The surface this binder covers is an open stretch of beta sheet, edged by loops and a short helix, where aromatic and charged side chains lie side by side. It belongs to a DUF4136 domain-containing protein from Phenylobacterium glaciei, and the binder is a helical miniprotein of 88 residues. Every structure and binding outcome here is computed rather than measured.

Target sequence: MVAALGAICLLAGCAIQPPTIDVSVSGFVAAEFSPTLQHAVVPFDAEQANDLQFAEASEEVQRALVKAGLQVATSAERPDVGVFVDYGIGSPRTETSVVSLPIWGQTGVASSTTTGYLSPTGAISAVTTNTPSYGVVGADSVPVSTTVYDRYVMLSGFDLNRYAKSKEVKRFWQIKITSSGSSGDLRLIIPYMLNAAVPYLGKSTGKAVTVVLSQDDANAEYLRTGVALPPK

Starting binder: MFEELKKLFEEIEELYEEFKEMKKNGEEISEEFLEEYKKKLSELNDKYVKAINSDEPIDDIMLYRLAMLKLKRISLEKKLKKQEKKDN

A model of the two together, with the target as the first chain:
């Protein structure tokens, strides 16, 4: 027999969700890296090169590299740094948390009316009518479950000249970008994750840094479209 | 965690080599093989995402190999869709 626990449907959680996106950024840079090196976003192979999601992500990464002040090679230039783009999203998982919901109840008496009545025999009768005041009298801890997607974008800058000469795989820099949240649409989330990473591209963070972004962040929209929004 | 990823990676590589041999020989791919391959790719993806979300480093060779398996999955899925349409 399944107990019908009062399942609070958490689809309304999307309408109540916080206005922000938390992004974790962790970057490493090799001592021999120079920000003057010419970068190019490269596919891992021909299959990725023909992938439409990769084409979109590649444009967004190129814009992020330029915004970070790194050099992006033109079609006529030979790049020094190959930027490999890896992104993914996991199967949804359930996170359980506890929320405090207000308990509404009588907080006191807002007004009191006493009406006296004198009977013909001289007995005094009084009736008191209270008008209650209501408000939050406590909190109830209610478990809630949300669907959460773990998302990642990882960019790795490899030394193309060393690979061409000796087949040695040498990484100039790597940046790991992760986010967990309710959206299962990775294409929507990638620009926000890249925007969070812009200050750290080609740099070491030491430890992971949390960047908090608004869901309507104009800089993330620029990475997505290439069109700057007018200032308000 | 990375030992489990390595083992799963090797199992998927073996399945991919079987797929390549079936394709070379003109053999049809059984539904059981396809389901096993999809299941293992999904498992690899979930473990990889968990590893990326942790603080554990991923070496350059493992990163490259995992990216290659992700792309091989896409290729296999496209071929499966073509096979399914032809078989009606």
């Amino acid at each position: 027999m399944v107990a019908a626990l009062g399942a609070i449907c958490l689809l309304a959680g999307c309408a109540i969700q916080p206005p922000t996106i938390d992004v974790s950024v962790s970057g490493f840079v090799a001592a021999e890296f120079s920000p003057t090196l010419q970068h190019a976003v490269v596919p891992f192979d021909a299959e990725q090169a023909n992938d439409l999601q990769f084409a979109e992500a590649s444009e967004e990464v190129q814009r992020a590299l330029v915004k970070a002040g790194l050099q992006v090679a033109t079609s006529a230039e030979r790049p020094d740094v190959g930027v490999f783009v890896d992104y993914g999203i996991g199967s949804p998982r359930t996170e359980t948390s506890v929320v405090s919901l207000p308990i509404w109840g009588q907080t006191g008496v807002a007004s009191s009316t006493t009406t006296g009545y004198l009977s013909p025999t001289g007995a005094i009768s009084a009736v008191t009518t209270n008008t209650p005041s209501y408000g939050v009298v406590g909190a109830d801890s209610v478990p809630v479950s949300t669907t959460v997607y773990d998302r990642y974008v990882m960019l790795s800058g490899f030394d193309l000249n060393r690979y061409a000469k000796s087949k040695e795989v040498k990484r100039f820099w790597q940046i790991k970008i992760t986010s967990s949240g309710s959206s299962g649409d990775l294409r929507l989330i990638i620009p926000y994750m890249l925007n969070a990473a812009v200050p750290y591209l080609g740099k070491s963070t030491g430890k992971a840094v949390t960047v908090v972004l608004s869901q309507d962040d104009a800089n993330a929209e620029y990475l997505r479209t290439g069109v700057a929004l007018p200032p308000k | 965690m990375f030992e489990e990823l390595k083992k799963l990676f090797e199992e998927i590589e073996e399945l991919y080599e079987e797929f390549k041999e079936m394709k070379k020989n003109g053999e049809e791919i059984s539904e059981e093989f396809l389901e096993e391959y999809k299941k293992k790719l999904s498992e690899l993806n979930d473990k990889y995402v968990k590893a990326i979300n942790s603080d554990e480093p991923i070496d350059d060779i493992m990163l490259y190999r995992l990216a290659m398996l992700k792309l091989k999955r896409i290729s296999l899925e496209k071929k499966l869709k073509k096979q399914e349409k032809k078989d009606n």

Each step alters the incumbent, the best design so far, and only an improvement replaces it. Residues belong to the binder unless marked as the target's.

## Step 1: Ala67 and Leu71

With methionine in place of Ala67 and serine in place of Leu71, predicted engagement with the target intensifies, and both swaps are kept. On helix 3, methionine retains alanine's contact with target Phe44 and also reaches target Asp86. Serine trades leucine's packing against target Phe44 and Asp45 for a hydrogen bond to that aspartate, while Lys78 gains a salt bridge to target Glu47. Neither swap can be credited alone.

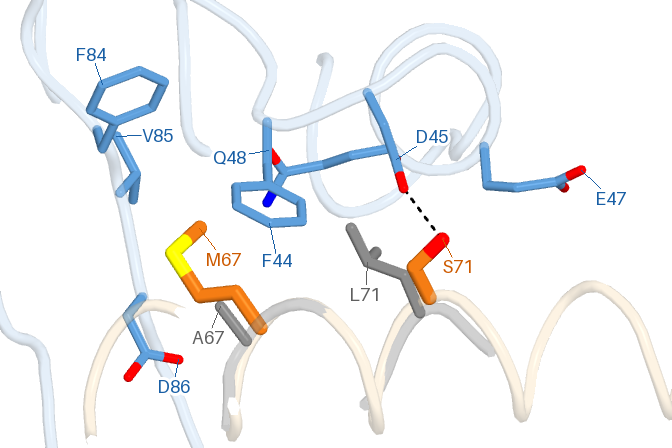
Methionine in place of Ala67 and serine in place of Leu71, with old side chains gray, new ones orange, and target residues including Phe44, Asp45 and Asp86 blue. Each close-up shows one of several predicted models, with close polar atoms joined by dashes; the text goes by what most predictions agree on, which may be fewer bonds.

## Step 2: Asn53

Given glutamine in place of Asn53, affinity is expected to increase, making this the incumbent. The helix 2 residue still rests on target Thr178 but loses its hydrogen bond there, and Ile52 leaves target Met154. These contacts do not explain the gain.

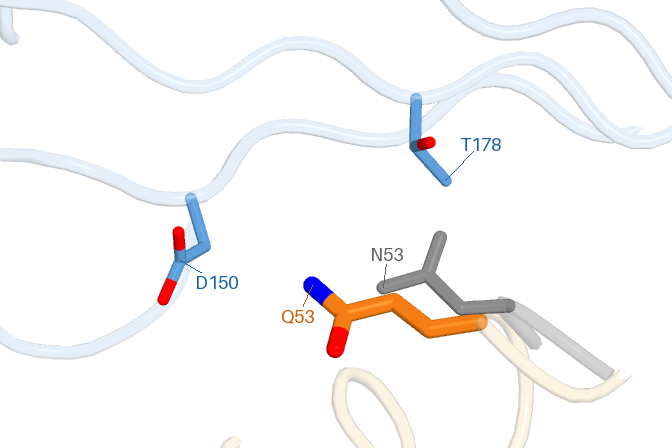
Glutamine in place of Asn53, beside target Asp150 and Thr178.

## Step 3: Tyr48

Glutamine in place of Tyr48 is predicted to be a neutral change, so the incumbent stands. On helix 2, tyrosine hydrogen-bonds to target Asp86 and lies against target Tyr152, whereas glutamine finds no lasting partner. New packing by Val49 and Ile52 may compensate.

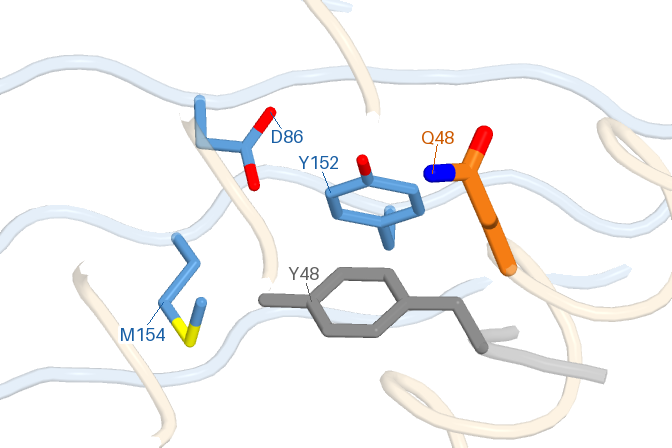
Glutamine in place of Tyr48, with target Asp86, Tyr152 and Met154.

## Step 4: Ser54 and Met68

As for threonine in place of Ser54 and lysine in place of Met68, modeled binding is unaffected, and neither is kept. In the loop between helices 2 and 3, threonine preserves the backbone hydrogen bond to target Lys176 and adds another. Lysine touches target Phe44 as methionine does, presumably through its hydrocarbon stem.

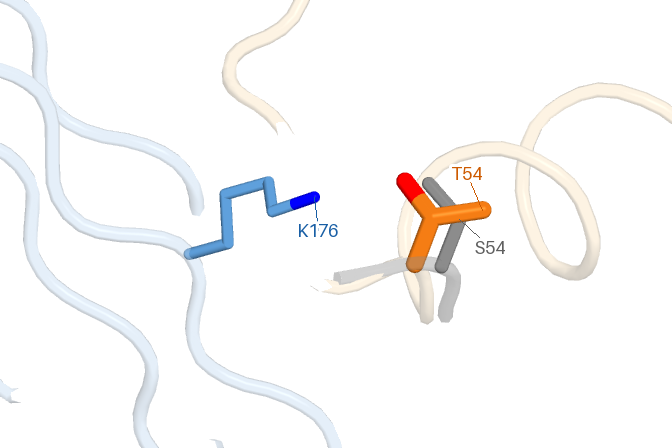
Threonine in place of Ser54, beside target Lys176.

## Step 5: Ile58

Modeled here is alanine in place of Ile58, and it appears to impair binding, so isoleucine stays. Alanine still touches target Met154, but the backbone hydrogen bonds to target Arg171 and Gln174 disappear, and Pro57 leaves target Phe28. The larger side chain may seat the loop where its backbone can bond.

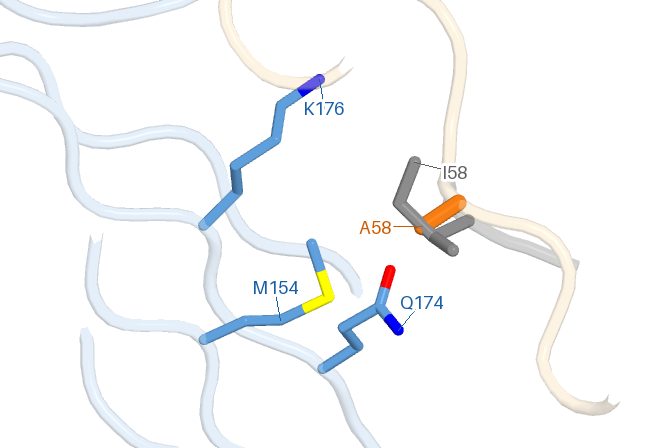
Alanine in place of Ile58, with target Met154, Gln174 and Lys176.

## Step 6: Glu56

With phenylalanine in place of Glu56, predicted engagement remains steady, and the incumbent holds. This loop residue goes from a backbone hydrogen bond with target Lys176 to merely grazing it, and Ile52 also lets go of that lysine. New contacts from Gln53 to target Asp150 and Ser179 may offset this.

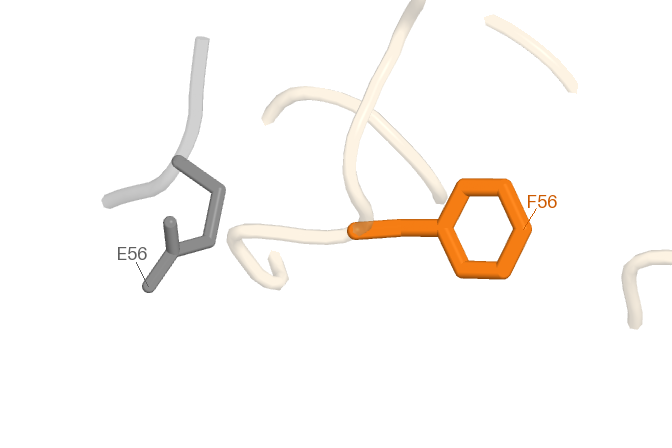
Phenylalanine in place of Glu56, with the old binder overlaid on the new pose.

## Step 7: Pro57

Given glycine in place of Pro57, affinity is expected to decrease, and the swap is dropped. Proline's contact with target Phe28 vanishes, along with the backbone hydrogen bonds from Ser54 and Ile58 to the target. The rigid ring probably holds the loop in a shape that flexible glycine cannot maintain.

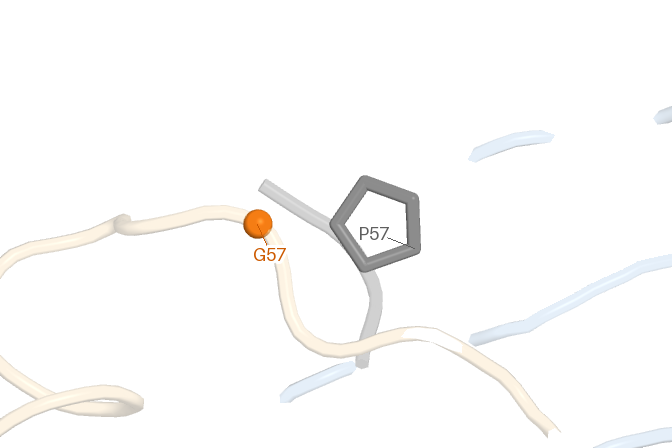
Glycine in place of Pro57, with the old binder overlaid on the new pose.

## Step 8: Ile52 and Ser71

Valine in place of both Ile52 and Ser71 is predicted to make a worse binder, so the pair is set aside. On helix 2, Val52 keeps isoleucine's contacts with target Tyr152, Lys176 and Thr178. Val71 exchanges the hydrogen bond to target Asp45 for packing against target Phe44, Asp45 and Glu47. A nonpolar group beside these acids may be costly, though this step cannot separate the swaps.

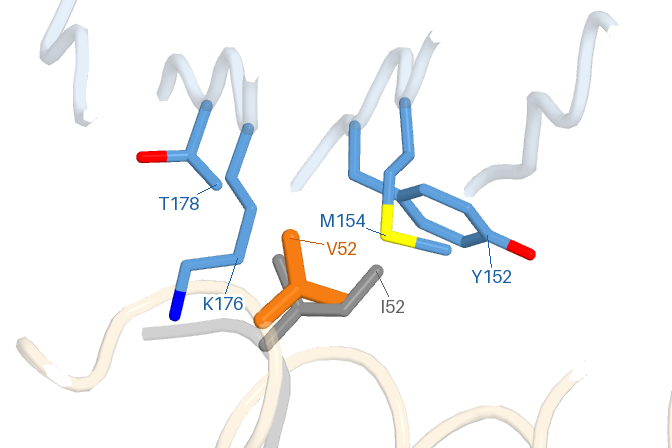
Valine in place of Ile52, with target Tyr152, Met154, Lys176 and Thr178.

## Step 9: Ile52

As for valine in place of Ile52 alone, modeled binding improves, and this becomes the incumbent. Its packing partners and backbone hydrogen bond to target Lys176 are unchanged, leaving the gain unexplained. The comparison does point to Val71 as the liability in step 8.

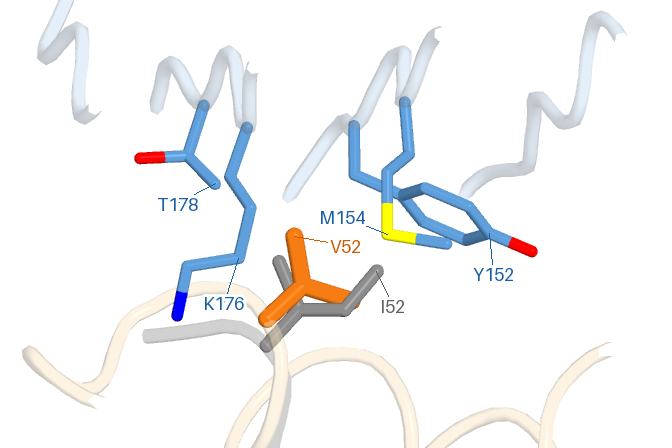
Valine in place of Ile52, amid target Tyr152, Met154, Lys176 and Thr178.

## Step 10: Ser71

Modeled next is proline in place of Ser71, which appears to impair binding severely and is discarded. Proline touches target Asp45 but cannot donate serine's hydrogen bond. It probably also distorts helix 3, where Leu63 loses contact with target Asp86 and Tyr64 with target Phe44.

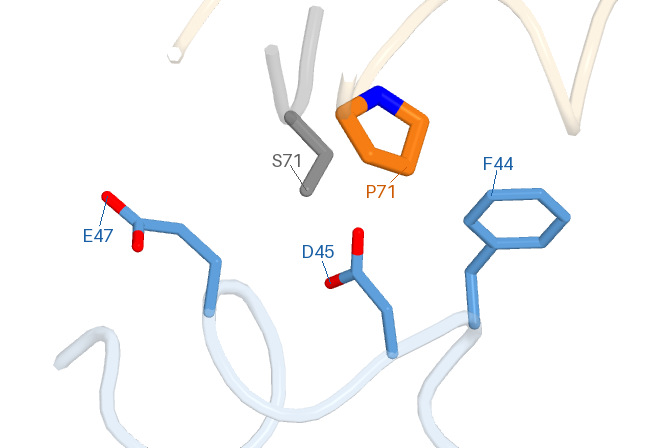
Proline in place of Ser71, with target Phe44, Asp45 and Glu47.

## Step 11: Gln53 and Leu66

With histidine in place of Gln53 and lysine in place of Leu66, predicted engagement holds level, and neither is adopted. Histidine adds contact with target Asp150 and a hydrogen bond to the backbone of target Arg151. Where leucine only brushes target Asp86 and Tyr152, lysine forms a salt bridge and a hydrogen bond. However, Lys70 loses its own bridge to that aspartate, so one lysine may simply displace the other.

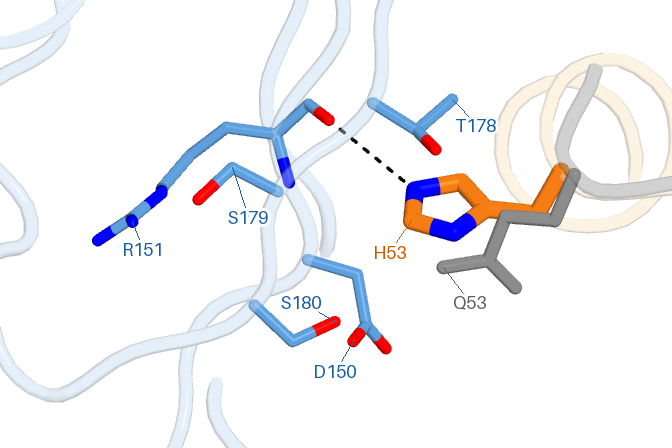
Histidine in place of Gln53, near target Asp150, Arg151 and Thr178.

## Step 12: Ser42 and Tyr64

Given glutamine in place of Ser42 and phenylalanine in place of Tyr64, affinity is expected to increase, and both join the incumbent. On helix 2, serine scarcely reaches target Ser91, whereas glutamine hydrogen-bonds to the backbone of target Ile89. On helix 3, tyrosine contacts target Phe44, while phenylalanine also meets target Phe84, Phe158 and Val169. Shedding the hydroxyl plausibly suits this hydrophobic pocket, though either swap could carry the gain.

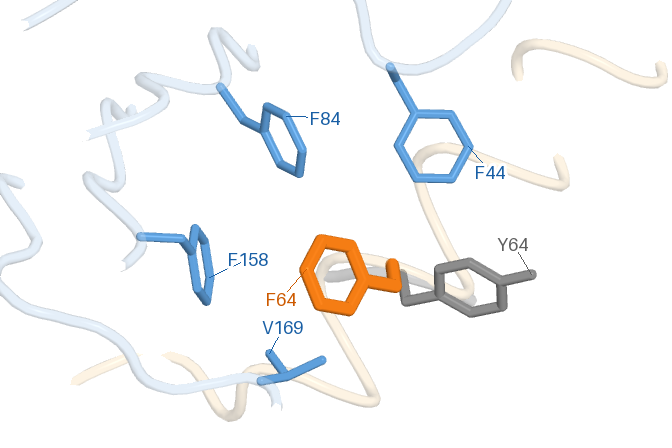
Phenylalanine in place of Tyr64, among target Phe44, Phe84, Phe158 and Val169.

## Step 13: Ile58

Lysine in place of Ile58 is predicted to make a far worse binder, and isoleucine remains. The backbone hydrogen bond to target Arg171 survives, but contact with target Met154 and Gln174 is lost, and neighboring Glu56 and Pro57 lose contacts too. As with alanine, the loop seems to miss a bulky hydrophobic anchor.

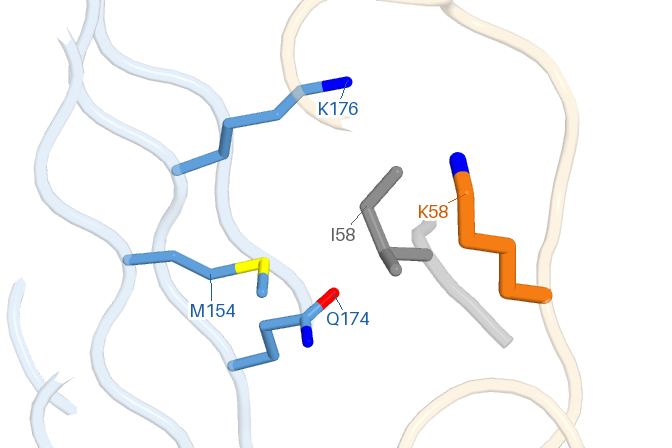
Lysine in place of Ile58, with target Met154, Gln174 and Lys176.

## Step 14: Asp60 and Phe64

As for leucine in place of Asp60 and histidine in place of Phe64, modeled binding suffers greatly, and both are dropped. Leucine keeps aspartate's packing against target Phe158 and Arg171 but forfeits the salt bridge to that arginine. The more polar histidine retains only target Phe44 from the pocket. Either loss could account for the decline.

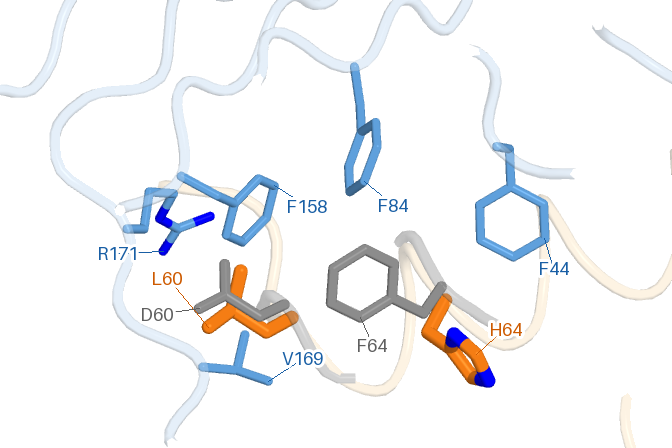
Leucine in place of Asp60 and histidine in place of Phe64, near target Phe44, Phe158 and Arg171.

## Step 15: Tyr48 and Phe64

This model has tryptophan in place of Tyr48 and methionine in place of Phe64, and binding appears unaffected, so the incumbent stays. Tryptophan keeps the packing against target Tyr152 and hydrogen-bonds to it and to target Asp86. Methionine misses target Val169 but reaches the pocket's phenylalanines, suggesting that it can substitute in this pairing.

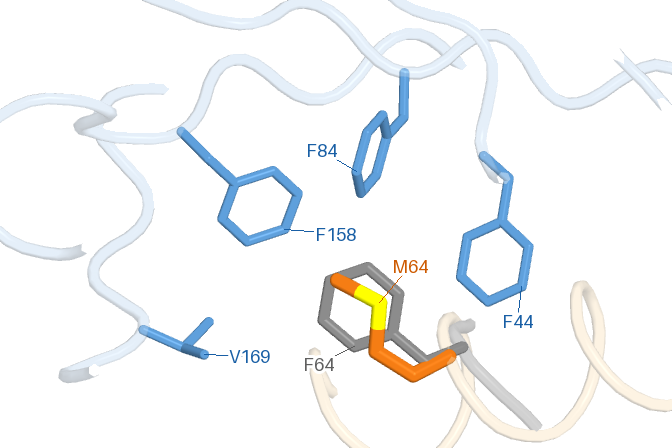
Methionine in place of Phe64, among target Phe44, Phe84, Phe158 and Val169.

## Step 16: Ile74

With leucine in place of Ile74, predicted engagement is about the same, and isoleucine is retained. Both isomers lean on target Glu47 from helix 3, so their branching seems to matter little.

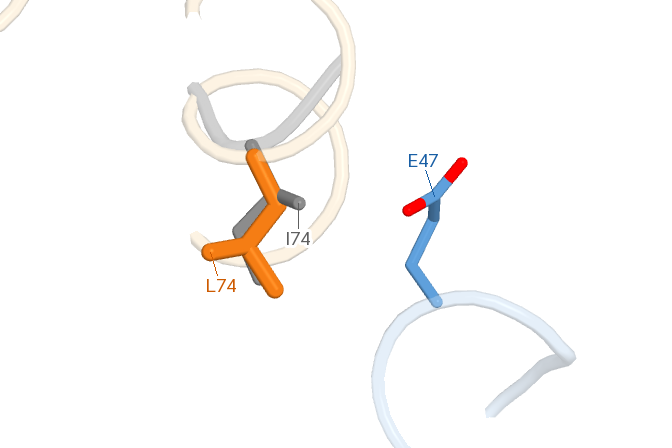
Leucine in place of Ile74, beside target Glu47.

## Step 17: Phe64 and Met67

Given methionine in place of Phe64 and glutamate in place of Met67, affinity is expected to fall sharply, and neither is kept. Met64 now touches only target Val169. Glutamate preserves contact with target Phe44 but brings a negative charge close to target Asp86. Since Met64 is tolerated in step 15, repulsion is the likelier cause, although glutamate is never tried alone.

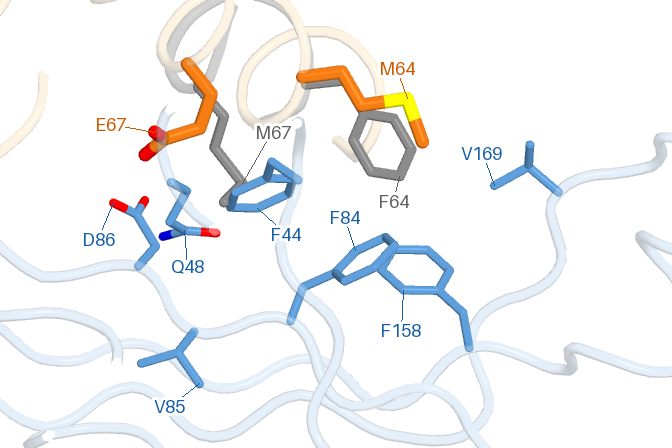
Methionine in place of Phe64 and glutamate in place of Met67, near target Phe44, Asp86 and Val169.

## Step 18: Lys7 and Leu63

Arginine in place of Lys7 with isoleucine in place of Leu63 is predicted to be neutral, leaving the incumbent unchanged. Position 7, on helix 1, has no stable target contact either way. Leucine lies against target Asp86, Met154 and Phe158, whereas isoleucine only skims target Ser156 and Gln174. Extra packing by Val52 and Ile58 may make up the difference.

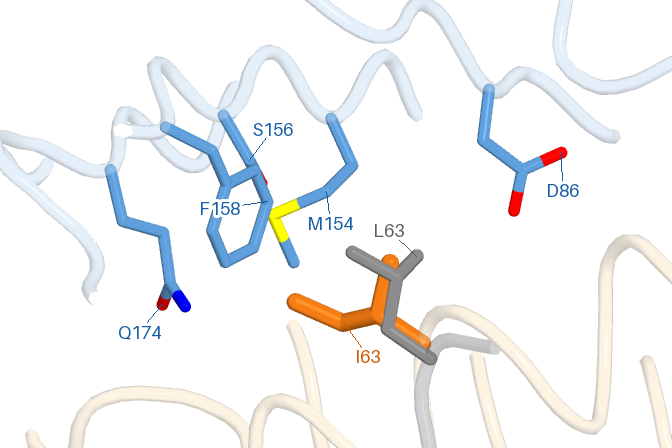
Isoleucine in place of Leu63, near target Met154, Ser156, Phe158 and Gln174.

## What the target wants

The best design comes from step 12 and carries Gln42, Val52, Gln53, Phe64, Met67 and Ser71. It is predicted to bind far better than the start, with a confidently modeled interface.

Final binder: MFEELKKLFEEIEELYEEFKEMKKNGEEISEEFLEEYKKKLQELNDKYVKAVQSDEPIDDIMLFRLMMLKSKRISLEKKLKKQEKKDN

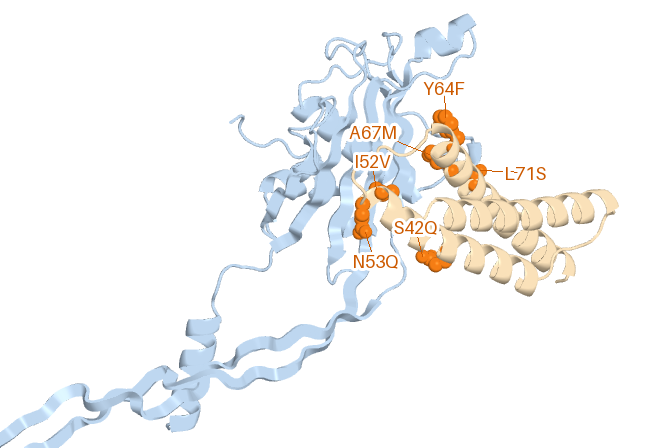
The final complex, with the target pale blue, the binder pale orange and side chains that differ from the start as orange spheres.

The predictions favor a hydrophobic center on helix 3, with Phe64 in the pocket of target Phe44, Phe84, Phe158 and Val169, and Met67 alongside. Polar partners surround it: Asp60 pairs with target Arg171, Lys70 with target Asp86, and Ser71 with target Asp45. The loop does best with rigid Pro57 and bulky, nonpolar Ile58, which appear to position its backbone for hydrogen bonding. On helix 2, Val52 and Gln53 each help for reasons the contacts leave unclear.

The predictions disfavor glycine at binder position 57, a small or charged residue at 58, and valine or proline at 71. Paired swaps also caution against an acid at 67, and against removing the charge at 60 while making 64 more polar. Extra hydrogen bonds, as tried at 48, 54 and 66, do not necessarily improve predicted binding.